The target is a DUF4440 domain-containing protein from the fungal family Aspergillaceae, possibly one domain of a longer chain. Its site spans strands, loops and a stretch of helix, mixing hydrophobic side chains with charged ones.

Target sequence: MDPAEIKACERKTWDALCKSGSSLIPLLAEDSIMLFPGGMTLSKHSTPSLESVLTSEMFVPWQKYTISEDEVRFLDSQATSALITYRVVAERPGEENPIVFQALCSSTWRKSNQPQRDSGQWEMVSHQQTPI

The binder is a nanobody, numbered sequentially along its chain, and starts as: EVQLVESGGGLVQPGRSLTLSCAASGFTVSKYYMGWYRQAPGKQRELVAAIAGDLLFYIDSVRGRFTISRDNAKNSIYLQMNSLRPEDTALYYCARARFLGFDTNPVKYWGQGTQVTVSS

This is the structural model for those sequences.
């Protein structure tokens, strides 16, 4: 079991969020659930939907991020599900100074069985941010 | 200089309606996440509704009764409050809401607020 693969998947999601909200969508499971600060639970069933938030013209990409203290736990003996926990520091543009965000994060990853994806590709099932 | 001026509050009976207005200057409202917040006596200020582009957010207690909207020509946002209840009594503030309109991180720009009192 190689934790580096999950760590790379998680960094891809933050790289995507530095580009656009829509860039995150291909990395998500169809049944993904995001728990964001402010009591926001976003999924395909939420209002507004996760896709509508990510594809909004008002989405503001992160300028940069740093992940630290990242640890991976595989949740089964076949390594088809994994949990990653970490700390992030991320920045966005502000009017005078950058807006800095810090959080403890967790994400759950699952290997895809869907026909339209390569077998064994990882997809994000959940993500949660606890601001600090 | 950024300024936000709320108006439209008042004393109304339960079940009635009010429209709150927020006139903004010093920035273009359509380019920002904008929100209505309220603070009841003895409680913390809470987000009630937010608008960002085509996205509309409401807390569960007002969903279906309140409608947030934007008029770009007047650089203003509004809160239509229908079927008002005594628990909607609060000082209502307009604000530039932070990222996605749901983040409780410090809001930098507030108006002075407009009082809504729902009582028989």
């Amino acid at each position: 079991m190689d934790p580096a693969e999950i760590k790379a998947c998680e960094r891809k999601t933050w790289d995507a969020l530095c580009k656009s909200g829509s860039s995150l969508i291909p990395l998500l499971a169809e049944d993904s659930i995001m728990l964001f600060p402010g009591g926001m639970t976003l999924s395909k069933h939420s209002t507004p939907s996760l896709e509508s938030v990510l594809t909004s013209e008002m989405f503001v990409p992160w300028q940069k991020y740093t992940i630290s203290e990242d640890e991976v736990r595989f949740l089964d003996s076949q390594a088809t599900s994994a949990l990653i926990t970490y700390r992030v520091v991320a920045e966005r543009p502000g009017e005078e100074n950058p807006i800095v965000f810090q959080a403890l994060c967790s994400s759950t990853w699952r290997k895809s069985n869907q026909p339209q994806r390569d077998s064994g590709q990882w997809e994000m099932v959940s993500h949660q941010q606890t601001p600090i | 200089e950024v300024q936000l001026v709320e108006s439209g509050g008042g004393l109304v009976q339960p079940g009635r309606s009010l429209t709150l207005s927020c006139a903004a200057s010093g920035f273009t409202v359509s380019k920002y996440y904008m929100g209505w917040y309220r603070q009841a006596p003895g409680k913390q200020r809470e987000l009630v509704a937010a608008i960002a582009g085509d996205l509309l957010f409401y807390i569960d207690s007002v969903r279906g009764r309140f409608t947030i909207s934007r008029d770009n020509a007047k650089n203003s946002i509004y809160l239509q409050m229908n079927s008002l209840r005594p628990e909607d009594t609060a000082l209502y503030y307009c604000a530039r809401a932070r990222f996605l309109g749901f983040d409780t991180n410090p809001v930098k720009y507030w108006g002075q607020g407009t009082q809504v009192t729902v009582s028989s």

All structures and binding effects here are computed, and none has been measured. Each design is compared with the best so far, called the reference.

## Design 1: L55K/F102L

In the starting binder, Leu55 of CDR2 rests on the target's helical Ser52 and Val53, while Phe102 of CDR3 lies against target Met40. The double replacement is predicted to bind far more weakly. No reliable pose emerges, so the cost of putting a charge against valine is only a plausible explanation.

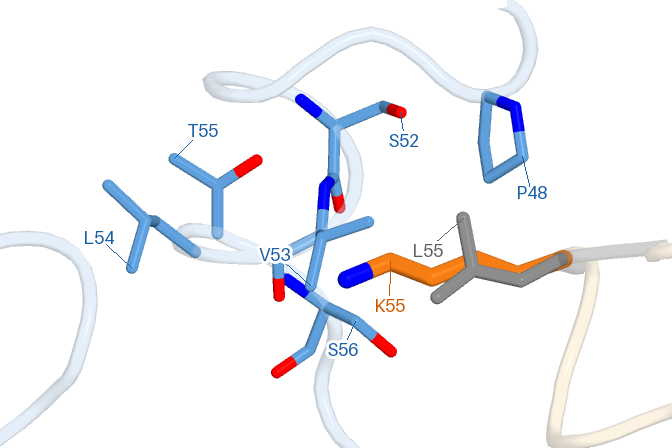
L55K overlaid on the reference pose near target Pro48, Ser52 and Val53, with the old side chain gray, the new one orange and target residues blue. In every panel, a dashed line is a polar contact in that particular model; some don't hold up in repeat predictions, and the text doesn't count them.

## Design 2: L55F/F99S/F102L

The same two positions change, along with binder Phe99, which leans on target Arg92. Predicted affinity falls steeply, and the binder cannot be placed with confidence. Several hydrophobic contacts are disturbed together, so no single replacement takes the blame.

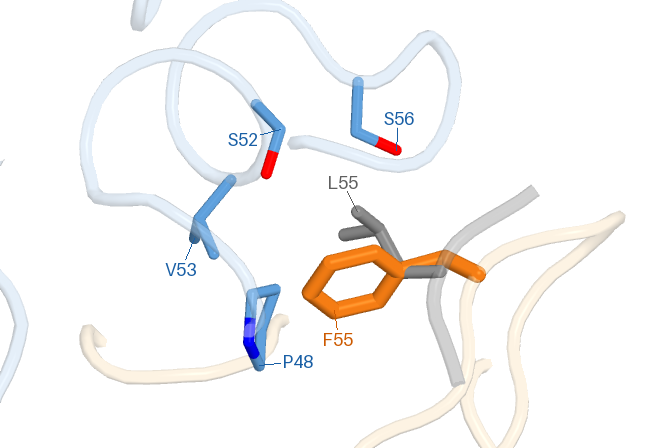
L55F beside target Pro48, Ser52, Val53 and Ser56.

## Design 3: A52V/Y109R

Binder Ala52 sits against target Met58, and binder Tyr109 hydrogen-bonds to target Glu95. The calculation disfavors this pair. With no dependable pose, we can only guess that valine crowds the methionine or that arginine cannot reproduce the tyrosine's bond.

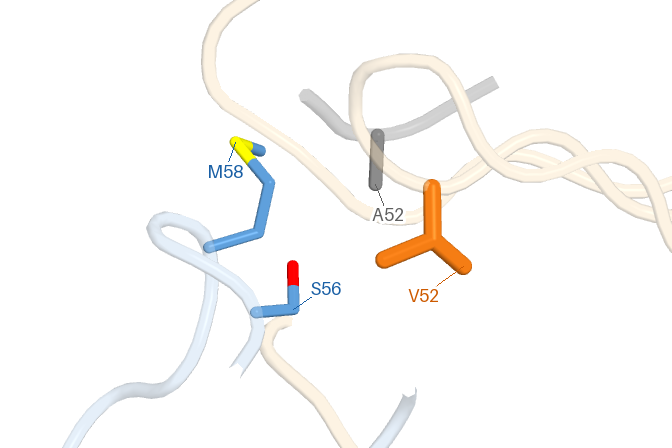
A52V beside target Ser56 and Met58.

## Design 4: F99H

Only binder Phe99, the ring against target Arg92, is replaced. Predicted affinity is essentially unchanged, and the start remains the reference. Histidine keeps the packing and adds a hydrogen bond to that arginine, perhaps making up for its less hydrophobic ring.

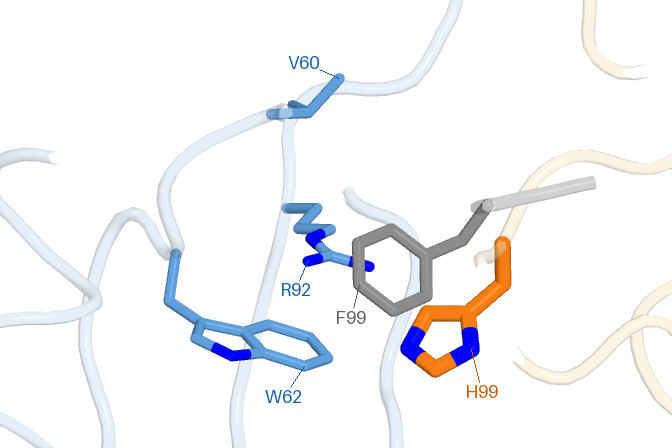
F99H with target Val60, Trp62 and Arg92.

## Design 5: G53I/L55F

In CDR2, Gly53 grazes target Met58, and Leu55 lies on the target helix. This design ranks far worse. Its pose is unresolved, though both replacements add bulk to a loop that may have little room for it.

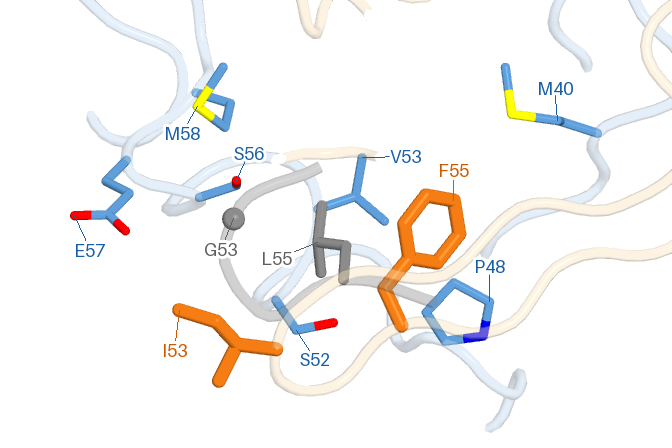
G53I/L55F near target Pro48, Ser52, Val53 and Met58.

## Design 6: Y32N/G53I/F99W

Binder Tyr32, in CDR1, brushes target Met58 and Glu95; binder Gly53 skims the same methionine, and binder Phe99 meets target Arg92. Together the replacements are expected to hurt badly. No trustworthy complex shows why, although G53I is shared with the previous design.

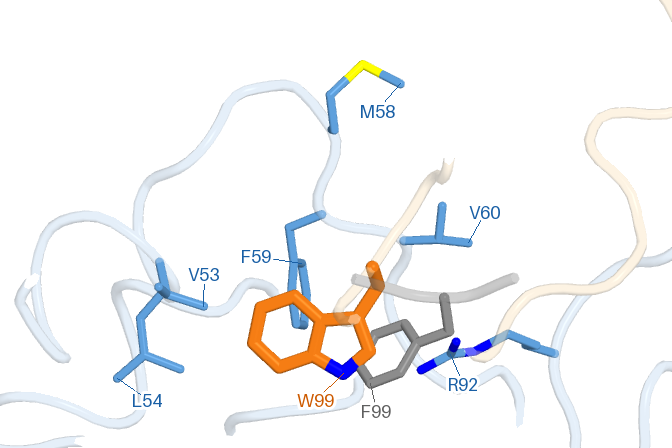
F99W among target Val53, Met58, Phe59 and Arg92.

## Design 7: Y33M

Tyr33 of CDR1 makes only glancing contact with target Met58 and Val60. The methionine variant is predicted to bind more tightly and becomes the reference.

Binder Met33 itself only grazes target Met58, and the new contacts lie elsewhere. Framework Arg63 hydrogen-bonds to the backbone of target Thr47, binder Phe102 trades target Met40 for Phe36, and binder Leu100 leaves target Val53. A slimmer, flexible side chain may let the neighboring loops settle differently.

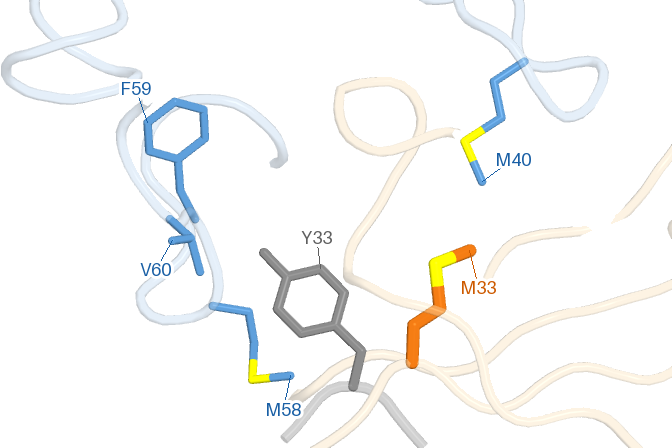
Y33M near target Met40, Met58, Phe59 and Val60.

## Design 8: L55T/F99V/F102V

With Met33 carried forward, binder Phe99 lies on target Val53, Met58 and Phe59, and binder Phe102 on target Phe36, Leu54 and Phe59. Binder Leu55 still meets the helix. The calculation strongly disfavors the triple replacement and gives no convincing pose. Short, branched side chains probably cannot cover this hydrophobic surface.

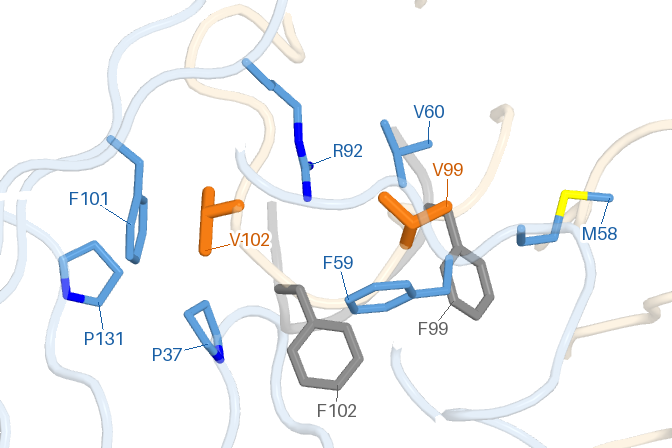
F99V/F102V with target Pro37, Met58, Phe59 and Arg92.

## Design 9: G53V/F99K

Binder Gly53 lightly touches target Met58, part of the hydrophobic patch under binder Phe99. Predicted affinity drops sharply. The binding geometry is uncertain, but crowding in CDR2 and a charge on that patch could each contribute.

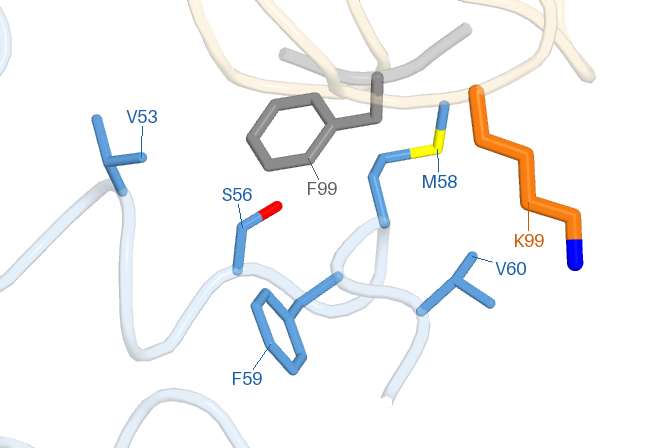
F99K overlaid on the reference pose beside target Val53, Met58 and Phe59.

## Design 10: G101Q/F102L/N105H

Within CDR3, Gly101 skims target Phe36, Pro37 and Met40, and Asn105 brushes target Val100. Binder Phe102 presses on target Phe36, Leu54 and Phe59. The combination is favored by the calculation, and all three replacements enter the reference.

The pose shifts. Binder Gln101 hydrogen-bonds to target Arg92 and lies against target Phe101, binder Leu102 meets target Met40, and binder His105 has no lasting partner. Binder Leu55 also gains target Pro48, and binder Leu100 regains target Val53. Glutamine's reach is an appealing explanation, but its effect is not isolated.

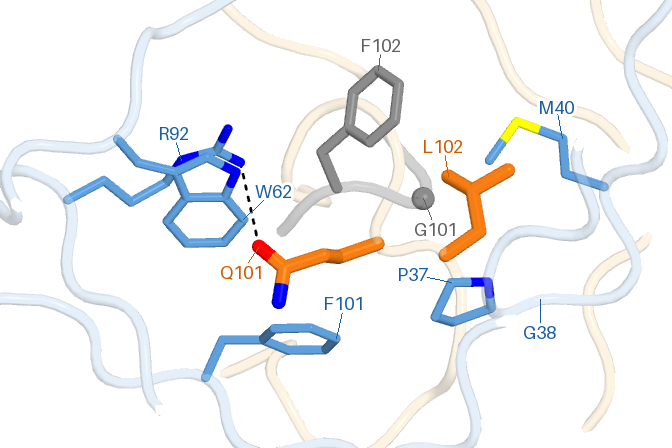
G101Q/F102L near target Met40, Arg92 and Phe101, with the previous binder overlaid on the new pose.

## Design 11: L102F/P106A

Binder Leu102 rests on target Met40, while binder Pro106 has no persistent target contact. This design is predicted to bind far more tightly and takes over as the reference.

The restored ring covers target Phe36, Gly38 and Met40, and the backbones of binder Phe102 and Asp103 hydrogen-bond to that of target Pro37. Binder Phe99 gives up target Ser56. The ring probably fills this surface better, while removing proline may free CDR3 to pair its backbone; the two effects cannot be separated.

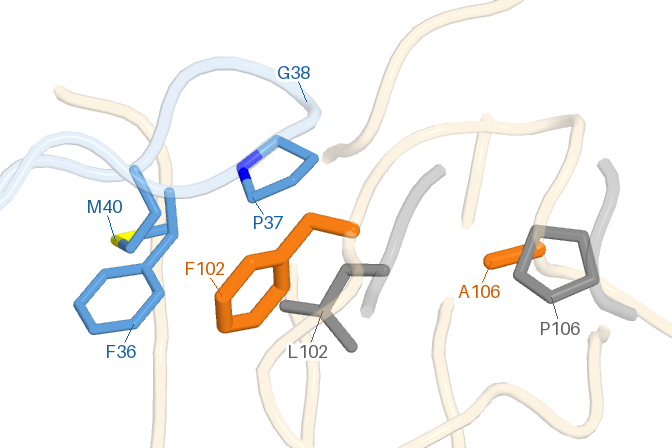
L102F/P106A with target Phe36, Pro37, Gly38 and Met40.

## Design 12: M33Y/L56I/F99G

Binder Met33 grazes target Met58, binder Leu56 brushes target Thr47 and Pro48, and binder Phe99 covers target Val53, Met58 and Phe59. The variant ranks far worse.

Binder Tyr33 now leans on target Met58, the isoleucine stays peripheral, and the glycine only skims target Arg92. Binder Gln101 gains packing and hydrogen bonds, but binder Phe102 loses target Phe36 and Gly38, and binder Asp103 loses its backbone bond. Removing the ring at position 99 may unseat CDR3, though reversing Y33M could also contribute.

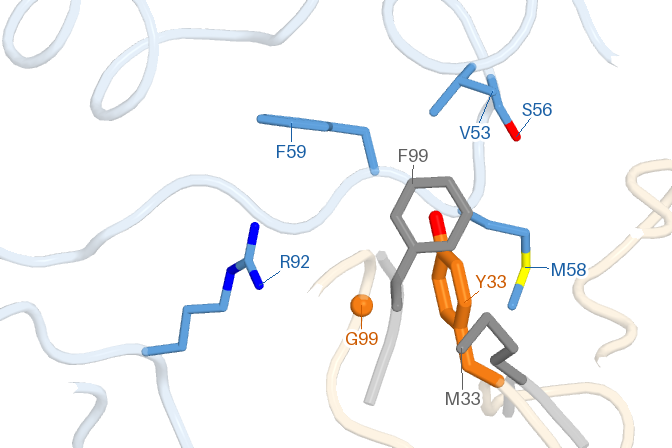
M33Y/F99G near target Val53, Met58, Phe59 and Arg92.

## Design 13: R96F

Arg96 of CDR3 forms a salt bridge with target Glu95. Replacing it is expected to hurt. Phenylalanine finds no stable partner, and binder Tyr32 loses its own hydrogen bond to that glutamate. Binder Phe99 slides from target Val53 and Met58 to Val60, Arg92 and Ile99, suggesting that the salt bridge also helps position the loop.

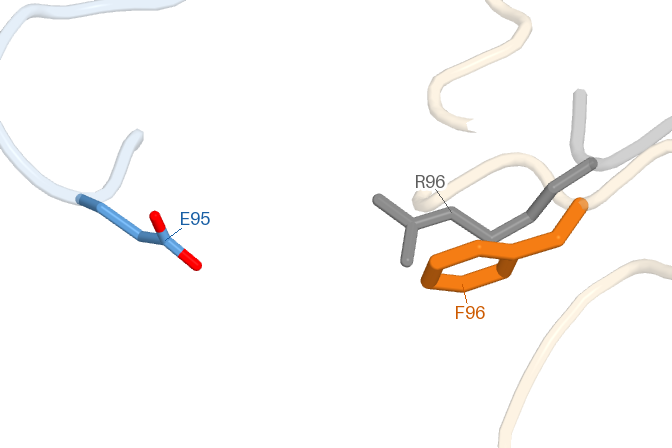
R96F beside target Glu95.

## Design 14: L55W/Q101F

Binder Leu55 nestles against target Pro48, Ser52 and Val53, and binder Gln101 against target Phe101. With both enlarged, predicted binding is much weaker. No pose is secure enough to explain it, though either ring might be too bulky.

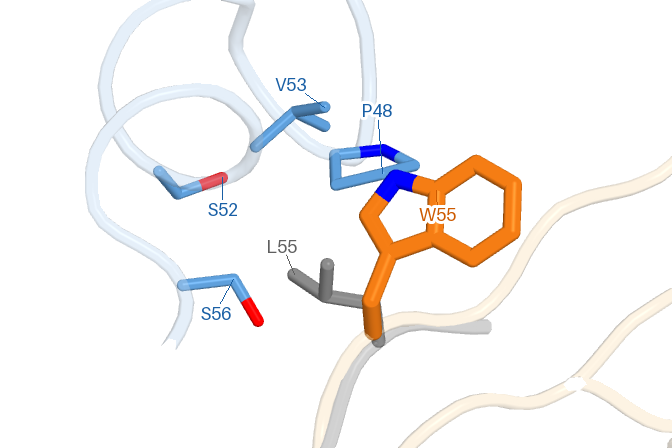
L55W overlaid on the reference pose near target Pro48, Ser52 and Val53.

## Design 15: R96N/F99T/D103S

Binder Arg96 pairs with target Glu95, binder Phe99 covers the patch around target Met58, and binder Asp103 meets target Pro37 through packing and a backbone bond. Predicted affinity falls a long way.

Asparagine holds no steady contact, threonine sits on target Val60 and Arg92, and serine keeps the packing without the bond. Binder Leu100 gains target Met58, but it and binder Phe102 leave target Phe36, and Phe102 also loses its backbone bond. CDR3 seems to slip when these anchors change together.

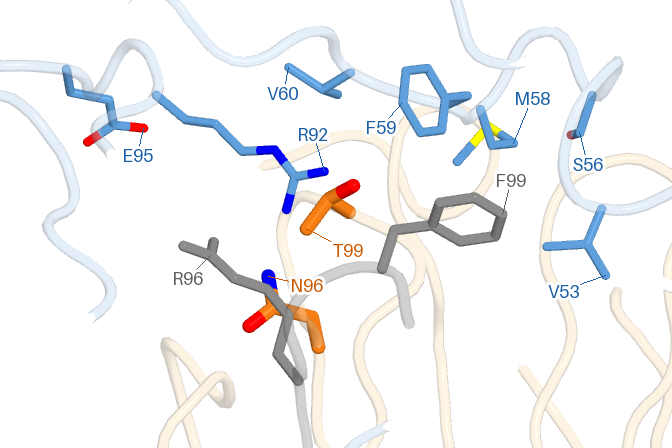
R96N/F99T with target Met58, Val60, Arg92 and Glu95.

## The overall best

Design 11 ranks best and is predicted to bind far more tightly than the start. Its net replacements are Y33M/G101Q/N105H/P106A.

Final sequence: EVQLVESGGGLVQPGRSLTLSCAASGFTVSKYMMGWYRQAPGKQRELVAAIAGDLLFYIDSVRGRFTISRDNAKNSIYLQMNSLRPEDTALYYCARARFLQFDTHAVKYWGQGTQVTVSS

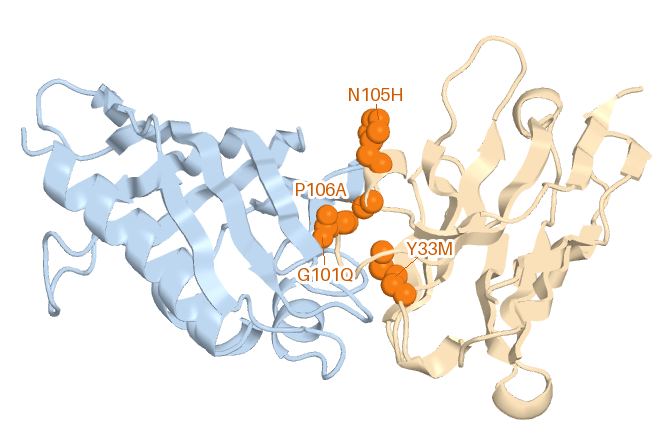
The final complex, with the target pale blue, the binder pale orange and side chains that differ from the start as orange spheres.

The predictions favor a hydrophobic CDR3 center: Phe99 on target Val53, Met58 and Phe59, Leu100 on target Phe36 and Val53, and Phe102 on target Phe36, Gly38 and Met40. Histidine at binder position 99 is tolerated in the starting context, and leucine at 102 appears in one improved design. In CDR2, Leu55 and Phe57 cover target Pro48 and Val53, while small Ala52 meets target Met58.

Polar contacts surround this center. Target Glu95 takes positive charges from binder Arg96 and Lys108 and a hydrogen bond from binder Tyr32, while target Pro37 pairs with the CDR3 backbone. In the binder, methionine is favored over tyrosine at 33, whereas Gln101, His105 and Ala106 are supported only in combinations.

The calculation argues against giving up the binder's Arg96 salt bridge. With less certainty, because these replacements come in groups, it also disfavors bulk at binder positions 52 and 53, aromatic or polar substitutes for Leu55, and small, charged or oversized residues at 99.